Side-chain substitutions in a minibinder for nucleoside diphosphate kinase 1

The target is nucleoside diphosphate kinase 1 from flowering plants (Magnoliopsida): MEQTFIMIKPDGVQRGLIGDIISRFEKKGFYLKGMKFMNVERSFAQQHYADLSDKPFFPGLVEYIISGPVVAMVWEGKDVVLTGRRIIGATRPWEAAPGTIRGDYAVEVGR

The starting design is a 78-residue minibinder: DEEEIELILEVIALGFERIIAGRVRRARARVNPNTTVELERLDDDEDDEEDFDARLRIRRPDGVEELRVPVIIIDRRR

This is the structural model for those sequences.
């Protein structure tokens, strides 16, 4: 059975999108196979990325991953990859259809 | 087994941020002594940090599980 990974980054968590995303996937008949709500601590991020500690992007990477909670999920179902993309919507807000996550919750045009 | 799933999810999330921040196409991380996760970005659009296609491989002593991973929900205010 096909599976897909969905990550809700700190901004999406702060906007309260977790429940809506879960609900939409469940309503399509998909099965949640795993989920983790995580708050990554600075020391853990620094150790996990230790092999990158000399790269110019390292401080930004650490600051981003610890900036707020993240939700990681795996969903299972027929055509879940394509259907999941349709549920989430197009990357650009002005291209995301109404009824998709991005279309319903995108930052308003002109901001 | 459920503890392993949670560790795998954490490693995957951290790996995608490594790919995005490092502008690399591949990331590998050990979940535990017996399990390794490999991620590979498949699309060529390096500027798209919200939707990109990826392949995930979970390597265990008894085999490799492969998944397509096409969707990451990230901050739209970049």

All structures and binding effects here are computed, not measured.

The first variant changes the binder's leucine 14 to alanine. Leu14, in the first helix, rests against the target's Val40, Phe44, His48, Tyr49 and Ile65. Predicted engagement wanes sharply, and the starting design remains the current lead. No reliable bound structure emerges, probably because a methyl group covers too little of this largely hydrophobic patch.

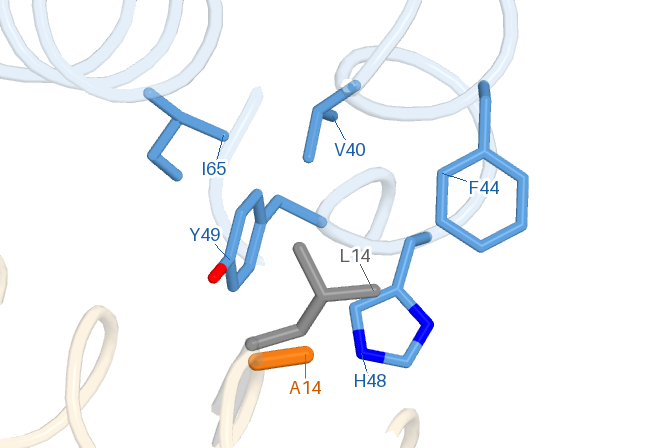
Leucine 14 to alanine, with the old side chain gray, the new one orange, and target residues including Phe44 and Tyr49 blue. Each close-up shows one of several predicted models, with close polar atoms joined by dashes; the text counts only contacts that most of the models share.

Arginine 76 to leucine alters a loop near the binder's C-terminus, where Arg76 only grazes the target's Asp11. The model says this strengthens the interface, and the variant becomes the current lead. Leu76 settles against the target's Ile101, Arg102 and Ala106 and forms a backbone hydrogen bond with its Val107. A nonpolar side chain likely suits this site, helping to anchor the tail.

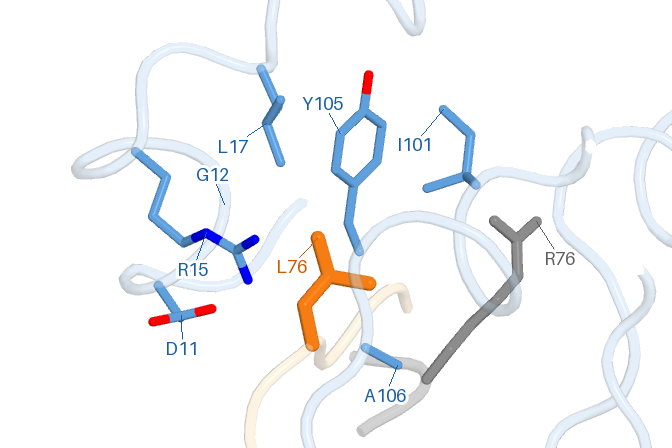
Arginine 76 to leucine near target Asp11, Ile101 and Ala106, with the old binder overlaid on the new pose.

Leucine 14 to valine shortens the helix residue that now touches the target's Met38, Val40, Phe44, His48 and Tyr49. The modelled grip is about as tight as before, so Leu14 stays. Valine still reaches target Phe44 and Tyr49, which suggests that it has enough bulk to cover these rings, whereas alanine does not.

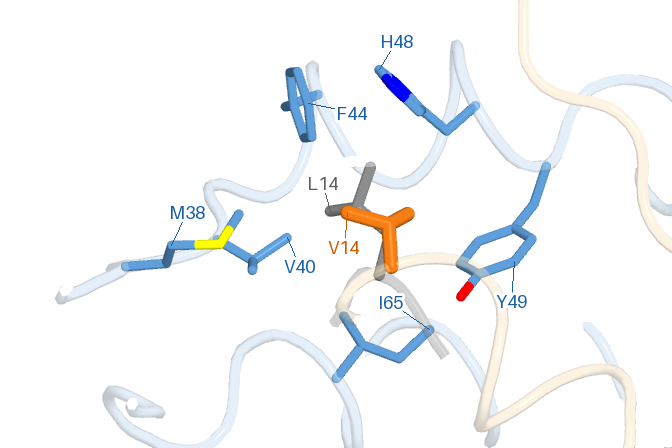
Leucine 14 to valine beside target Met38, Phe44, His48 and Tyr49.

Leucine 9 to methionine replaces a helix residue lying across the target's strands, on Phe5, Gly34 to Lys36, and Ala72 to Val74. Predicted binding is preserved, and the current lead stands. Met9 touches only Lys36 and Ala72 of that set, so the surface seems to tolerate a looser hydrophobic fit.

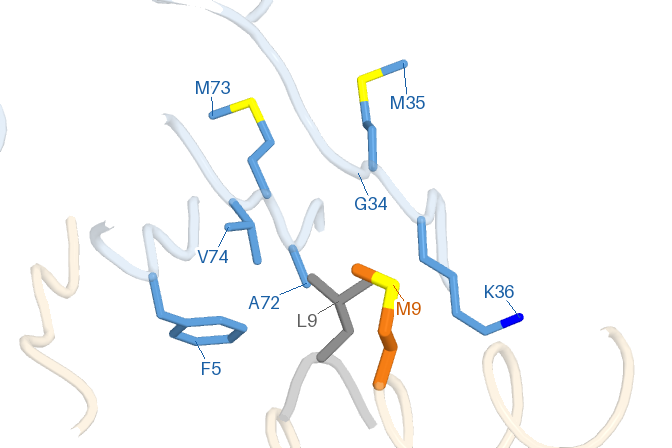
Leucine 9 to methionine with target Phe5, Lys36, Ala72 and Val74.

Glutamate 17 to methionine removes a charge from the helix, where Glu17 leans on and hydrogen-bonds to the target's Tyr64. Computed engagement persists essentially unchanged, and Glu17 is kept. Methionine contacts the target's Met7, Tyr64, Ile65 and Val70, so added nonpolar packing may offset the lost hydrogen bond.

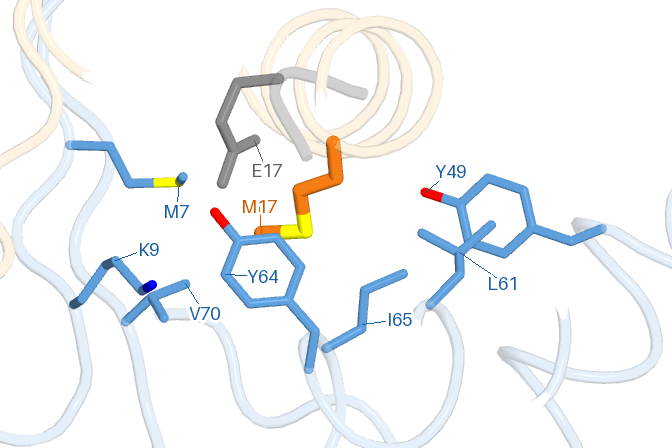
Glutamate 17 to methionine with target Met7, Tyr64, Ile65 and Val70.

Proline 70 to alanine changes a binder loop residue that touches the target's Thr4 and Val81 and hydrogen-bonds through its backbone to target Thr4 and Phe5. The model says the interface weakens, so proline stays. Alanine keeps the hydrogen bonds and the Val81 contact but no longer nestles against Thr4. The proline ring probably supplies both contact surface and a stiffer backbone.

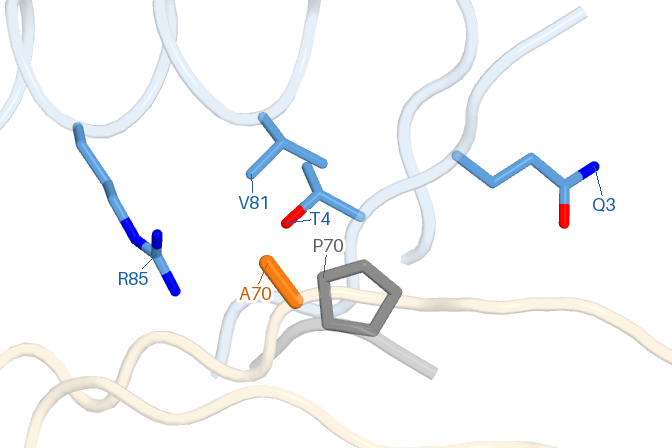
Proline 70 to alanine with target Gln3, Thr4, Val81 and Arg85.

Leucine 76 to valine trims the tail residue that sits against the target's Ile101, Arg102 and Ala106. The predicted grip is looser than before, and the substitution is dropped. Val76 lies instead by the target's Asp11, Leu17 and Tyr105, and its backbone bonds to Arg15 in place of Val107. Valine may be too short to hold leucine's position.

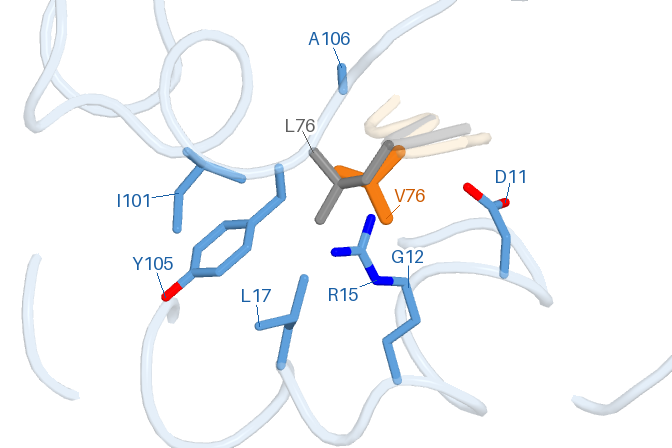
Leucine 76 to valine with target Asp11, Leu17, Ile101 and Tyr105.

Valine 31 to serine puts a small polar residue in the binder's first strand, where Val31 just brushes the target's His48. Computed binding is preserved, leaving the current lead in place. Ser31 makes no lasting contact with the target, as might be expected at the margin of an interface.

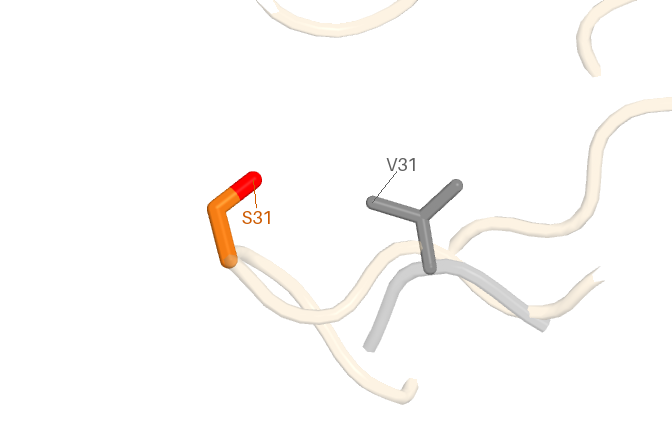
Valine 31 to serine, with the old binder overlaid on the new pose and no target residue near enough to draw.

Leucine 76 to tyrosine brings an aromatic ring to the tail position that meets the target's Ile101, Arg102 and Ala106. Predicted engagement falls steeply, and Leu76 remains. The binder cannot be placed with confidence, so there are no new contacts to interpret. Tyrosine may be too bulky and rigid for the space leucine occupies.

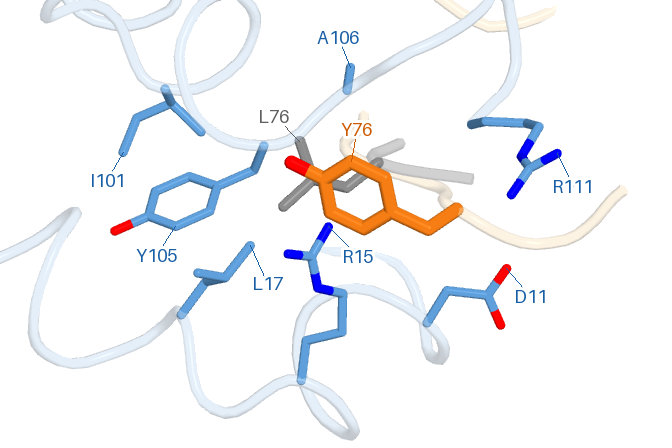
Leucine 76 to tyrosine with target Ile101, Tyr105 and Ala106.

Alanine 13 to glutamate adds a charge to the helix where Ala13 touches the target's Met38. In the model this weakens the interface, so alanine is retained. Glu13 keeps that contact and forms a salt bridge with target Lys36, but binder Leu14 loses target Val40 and Phe44, and binder Glu17 stops packing against target Tyr64. The larger side chain may shift the helix, costing more than the salt bridge returns.

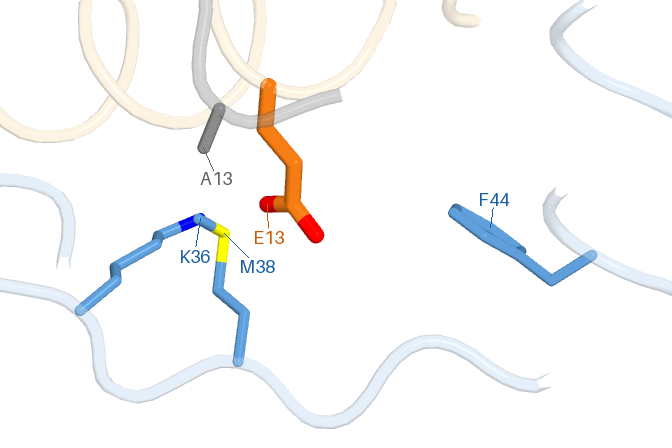
Alanine 13 to glutamate near target Lys36, Met38 and Phe44, with the old binder overlaid on the new pose.

Aspartate 51 to glutamate lengthens an acid in the binder's third strand that lies against the target's Arg85 and forms a salt bridge with its Arg102. The predicted grip is no tighter or looser to speak of, and aspartate stays. Glu51 pairs with both arginines, which suggests that negative charge matters more here than exact reach.

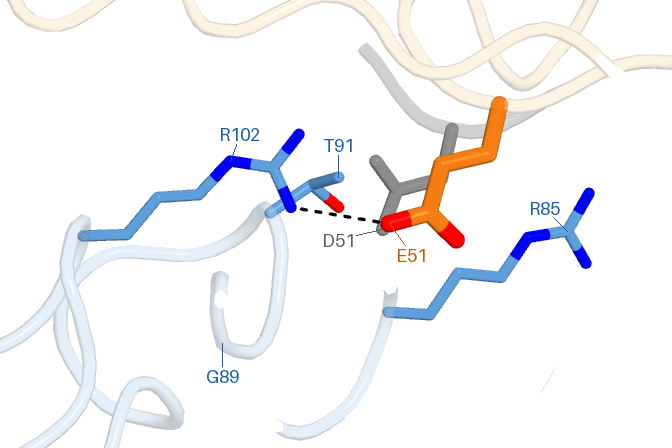
Aspartate 51 to glutamate with target Arg85, Thr91 and Arg102.

Leucine 76 to alanine removes most of the side chain that contacts the target's Ile101, Arg102 and Ala106. Modelled binding is impaired, and the current lead is unchanged. Ala76 moves to the target's Asp11 and Arg15 and gives up the backbone bond to Val107. Like valine, it appears too small to secure the tail at leucine's site.

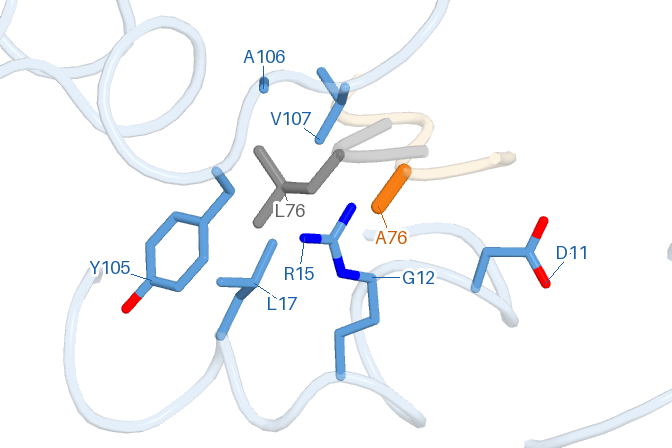
Leucine 76 to alanine with target Asp11, Arg15, Ala106 and Val107.

Isoleucine 5 to arginine places a positive charge early in the helix, where Ile5 touches the target's Lys33 and Val74. Predicted engagement intensifies, and this variant, which also carries Leu76, becomes the current lead. Arg5 itself has no stable target contact. Elsewhere, binder Glu10 gains the target's Lys36 and Met38, and binder Arg18 pairs with target Asp51, while the binder's Leu9 and Leu14 lose some packing. Similar shifts occur in variants that fare no better, so the contacts do not explain the gain.

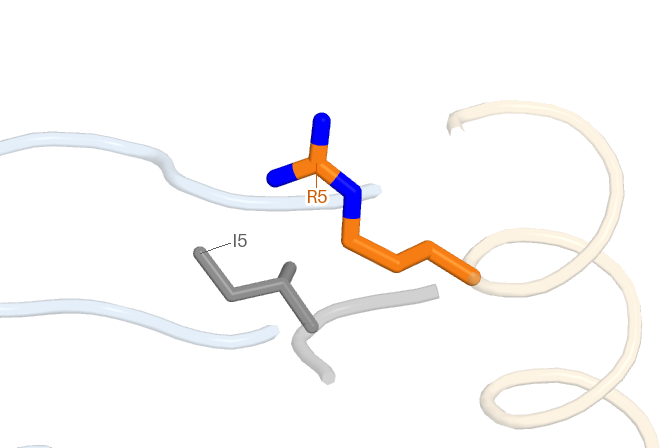
Isoleucine 5 to arginine, with the old binder overlaid on the new pose and no target residue near enough to draw.

Valine 69 to leucine extends a binder loop residue that scarcely reaches the target's Phe5. The model says this greatly strengthens the interface, and Leu69 joins Arg5 and Leu76 in the current lead. It lies along the target's Gln3, Thr4 and Phe5, while binder Ala13 gains contact with Phe5 and binder Leu67 with Gln3. The extra length probably closes a gap against this target strand.

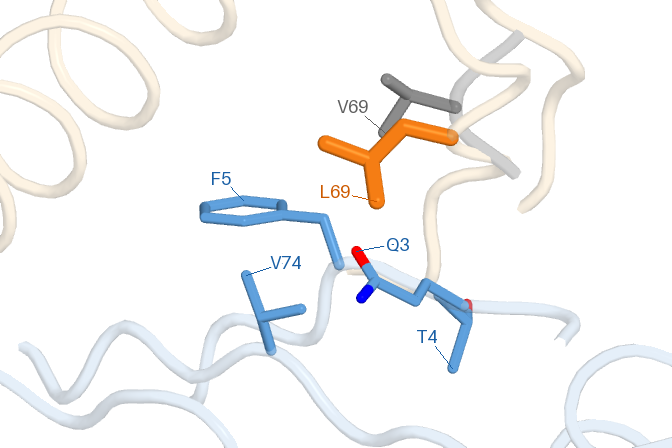
Valine 69 to leucine with target Gln3, Thr4, Phe5 and Val74.

Aspartate 51 to glycine deletes the binder side chain that now touches the target's Arg85 and Thr91 and pairs with its Arg102. The computed grip is far looser than before, so the acid is kept. Gly51 holds no consistent contact with the target. Since glutamate is tolerated, the lost charge is a likely cause, though glycine's flexibility could also unsettle the strand.

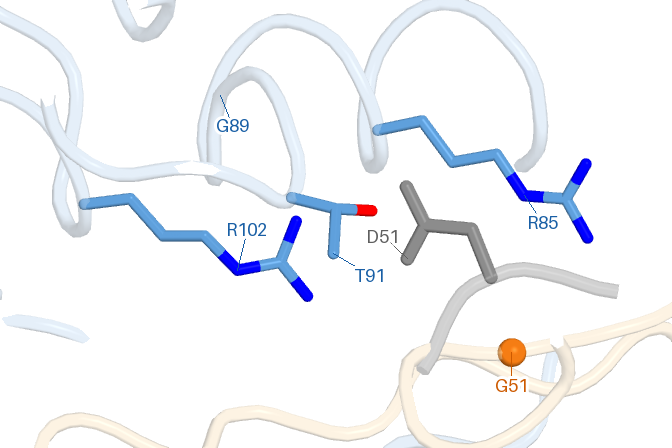
Aspartate 51 to glycine with target Arg85, Thr91 and Arg102.

Leucine 69 to alanine cuts back the loop residue covering the target's Gln3, Thr4 and Phe5. Predicted binding is severely impaired, and Leu69 stays. Alanine only skims those residues, and the binder's Leu9 and Ala13 also lose touch with Phe5. Together with valine's weaker showing, this suggests that the position needs enough length to reach the strand.

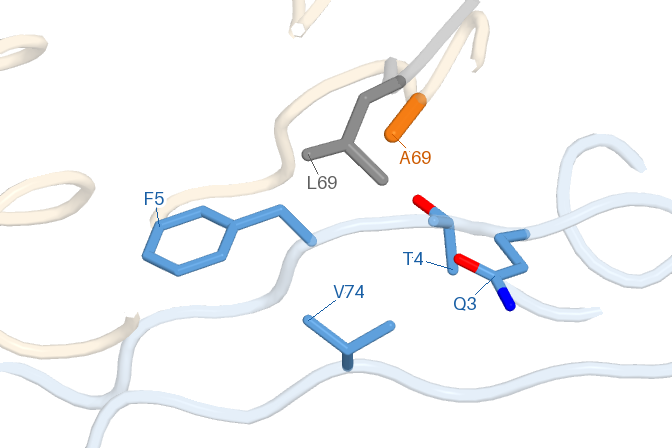
Leucine 69 to alanine with target Gln3, Thr4, Phe5 and Val74.

The best design overall combines isoleucine 5 to arginine, valine 69 to leucine and arginine 76 to leucine. It is predicted to bind far better than the starting design, and its interface is modelled with confidence.

Its sequence is: DEEERELILEVIALGFERIIAGRVRRARARVNPNTTVELERLDDDEDDEEDFDARLRIRRPDGVEELRLPVIIIDLRR

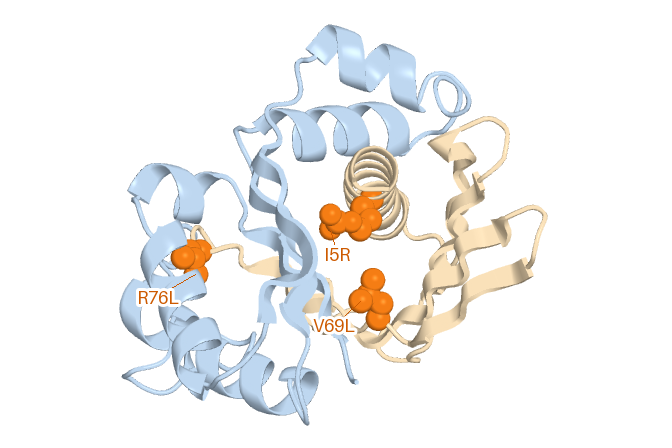
The whole final complex, with the target pale blue, the binder pale orange, and side chains that differ from the start as orange spheres.

The predictions favor a binder that meets this target with well-sized hydrophobic side chains. Leucine is the best residue tried at position 69, against the target's Gln3 to Phe5, and at position 76, against its Ile101, Arg102 and Ala106. Position 14 needs leucine or valine on the aromatic patch around target Tyr49. Proline is preferred at 70, leading into a stretch where binder Ile72 and Ile74 pair through their backbones with the target's Phe5, Met7 and Lys9, although neither isoleucine is varied here.

The predictions also favor an acid at binder position 51, facing the target's Arg85 and Arg102, and arginine over isoleucine at 5, for unclear reasons. Methionine is tolerated at 9 and 17, as is serine at 31. The choices to avoid are alanine at 14, 69, 70 or 76, valine at 69 or 76, tyrosine or arginine at 76, glycine at 51 and glutamate at 13.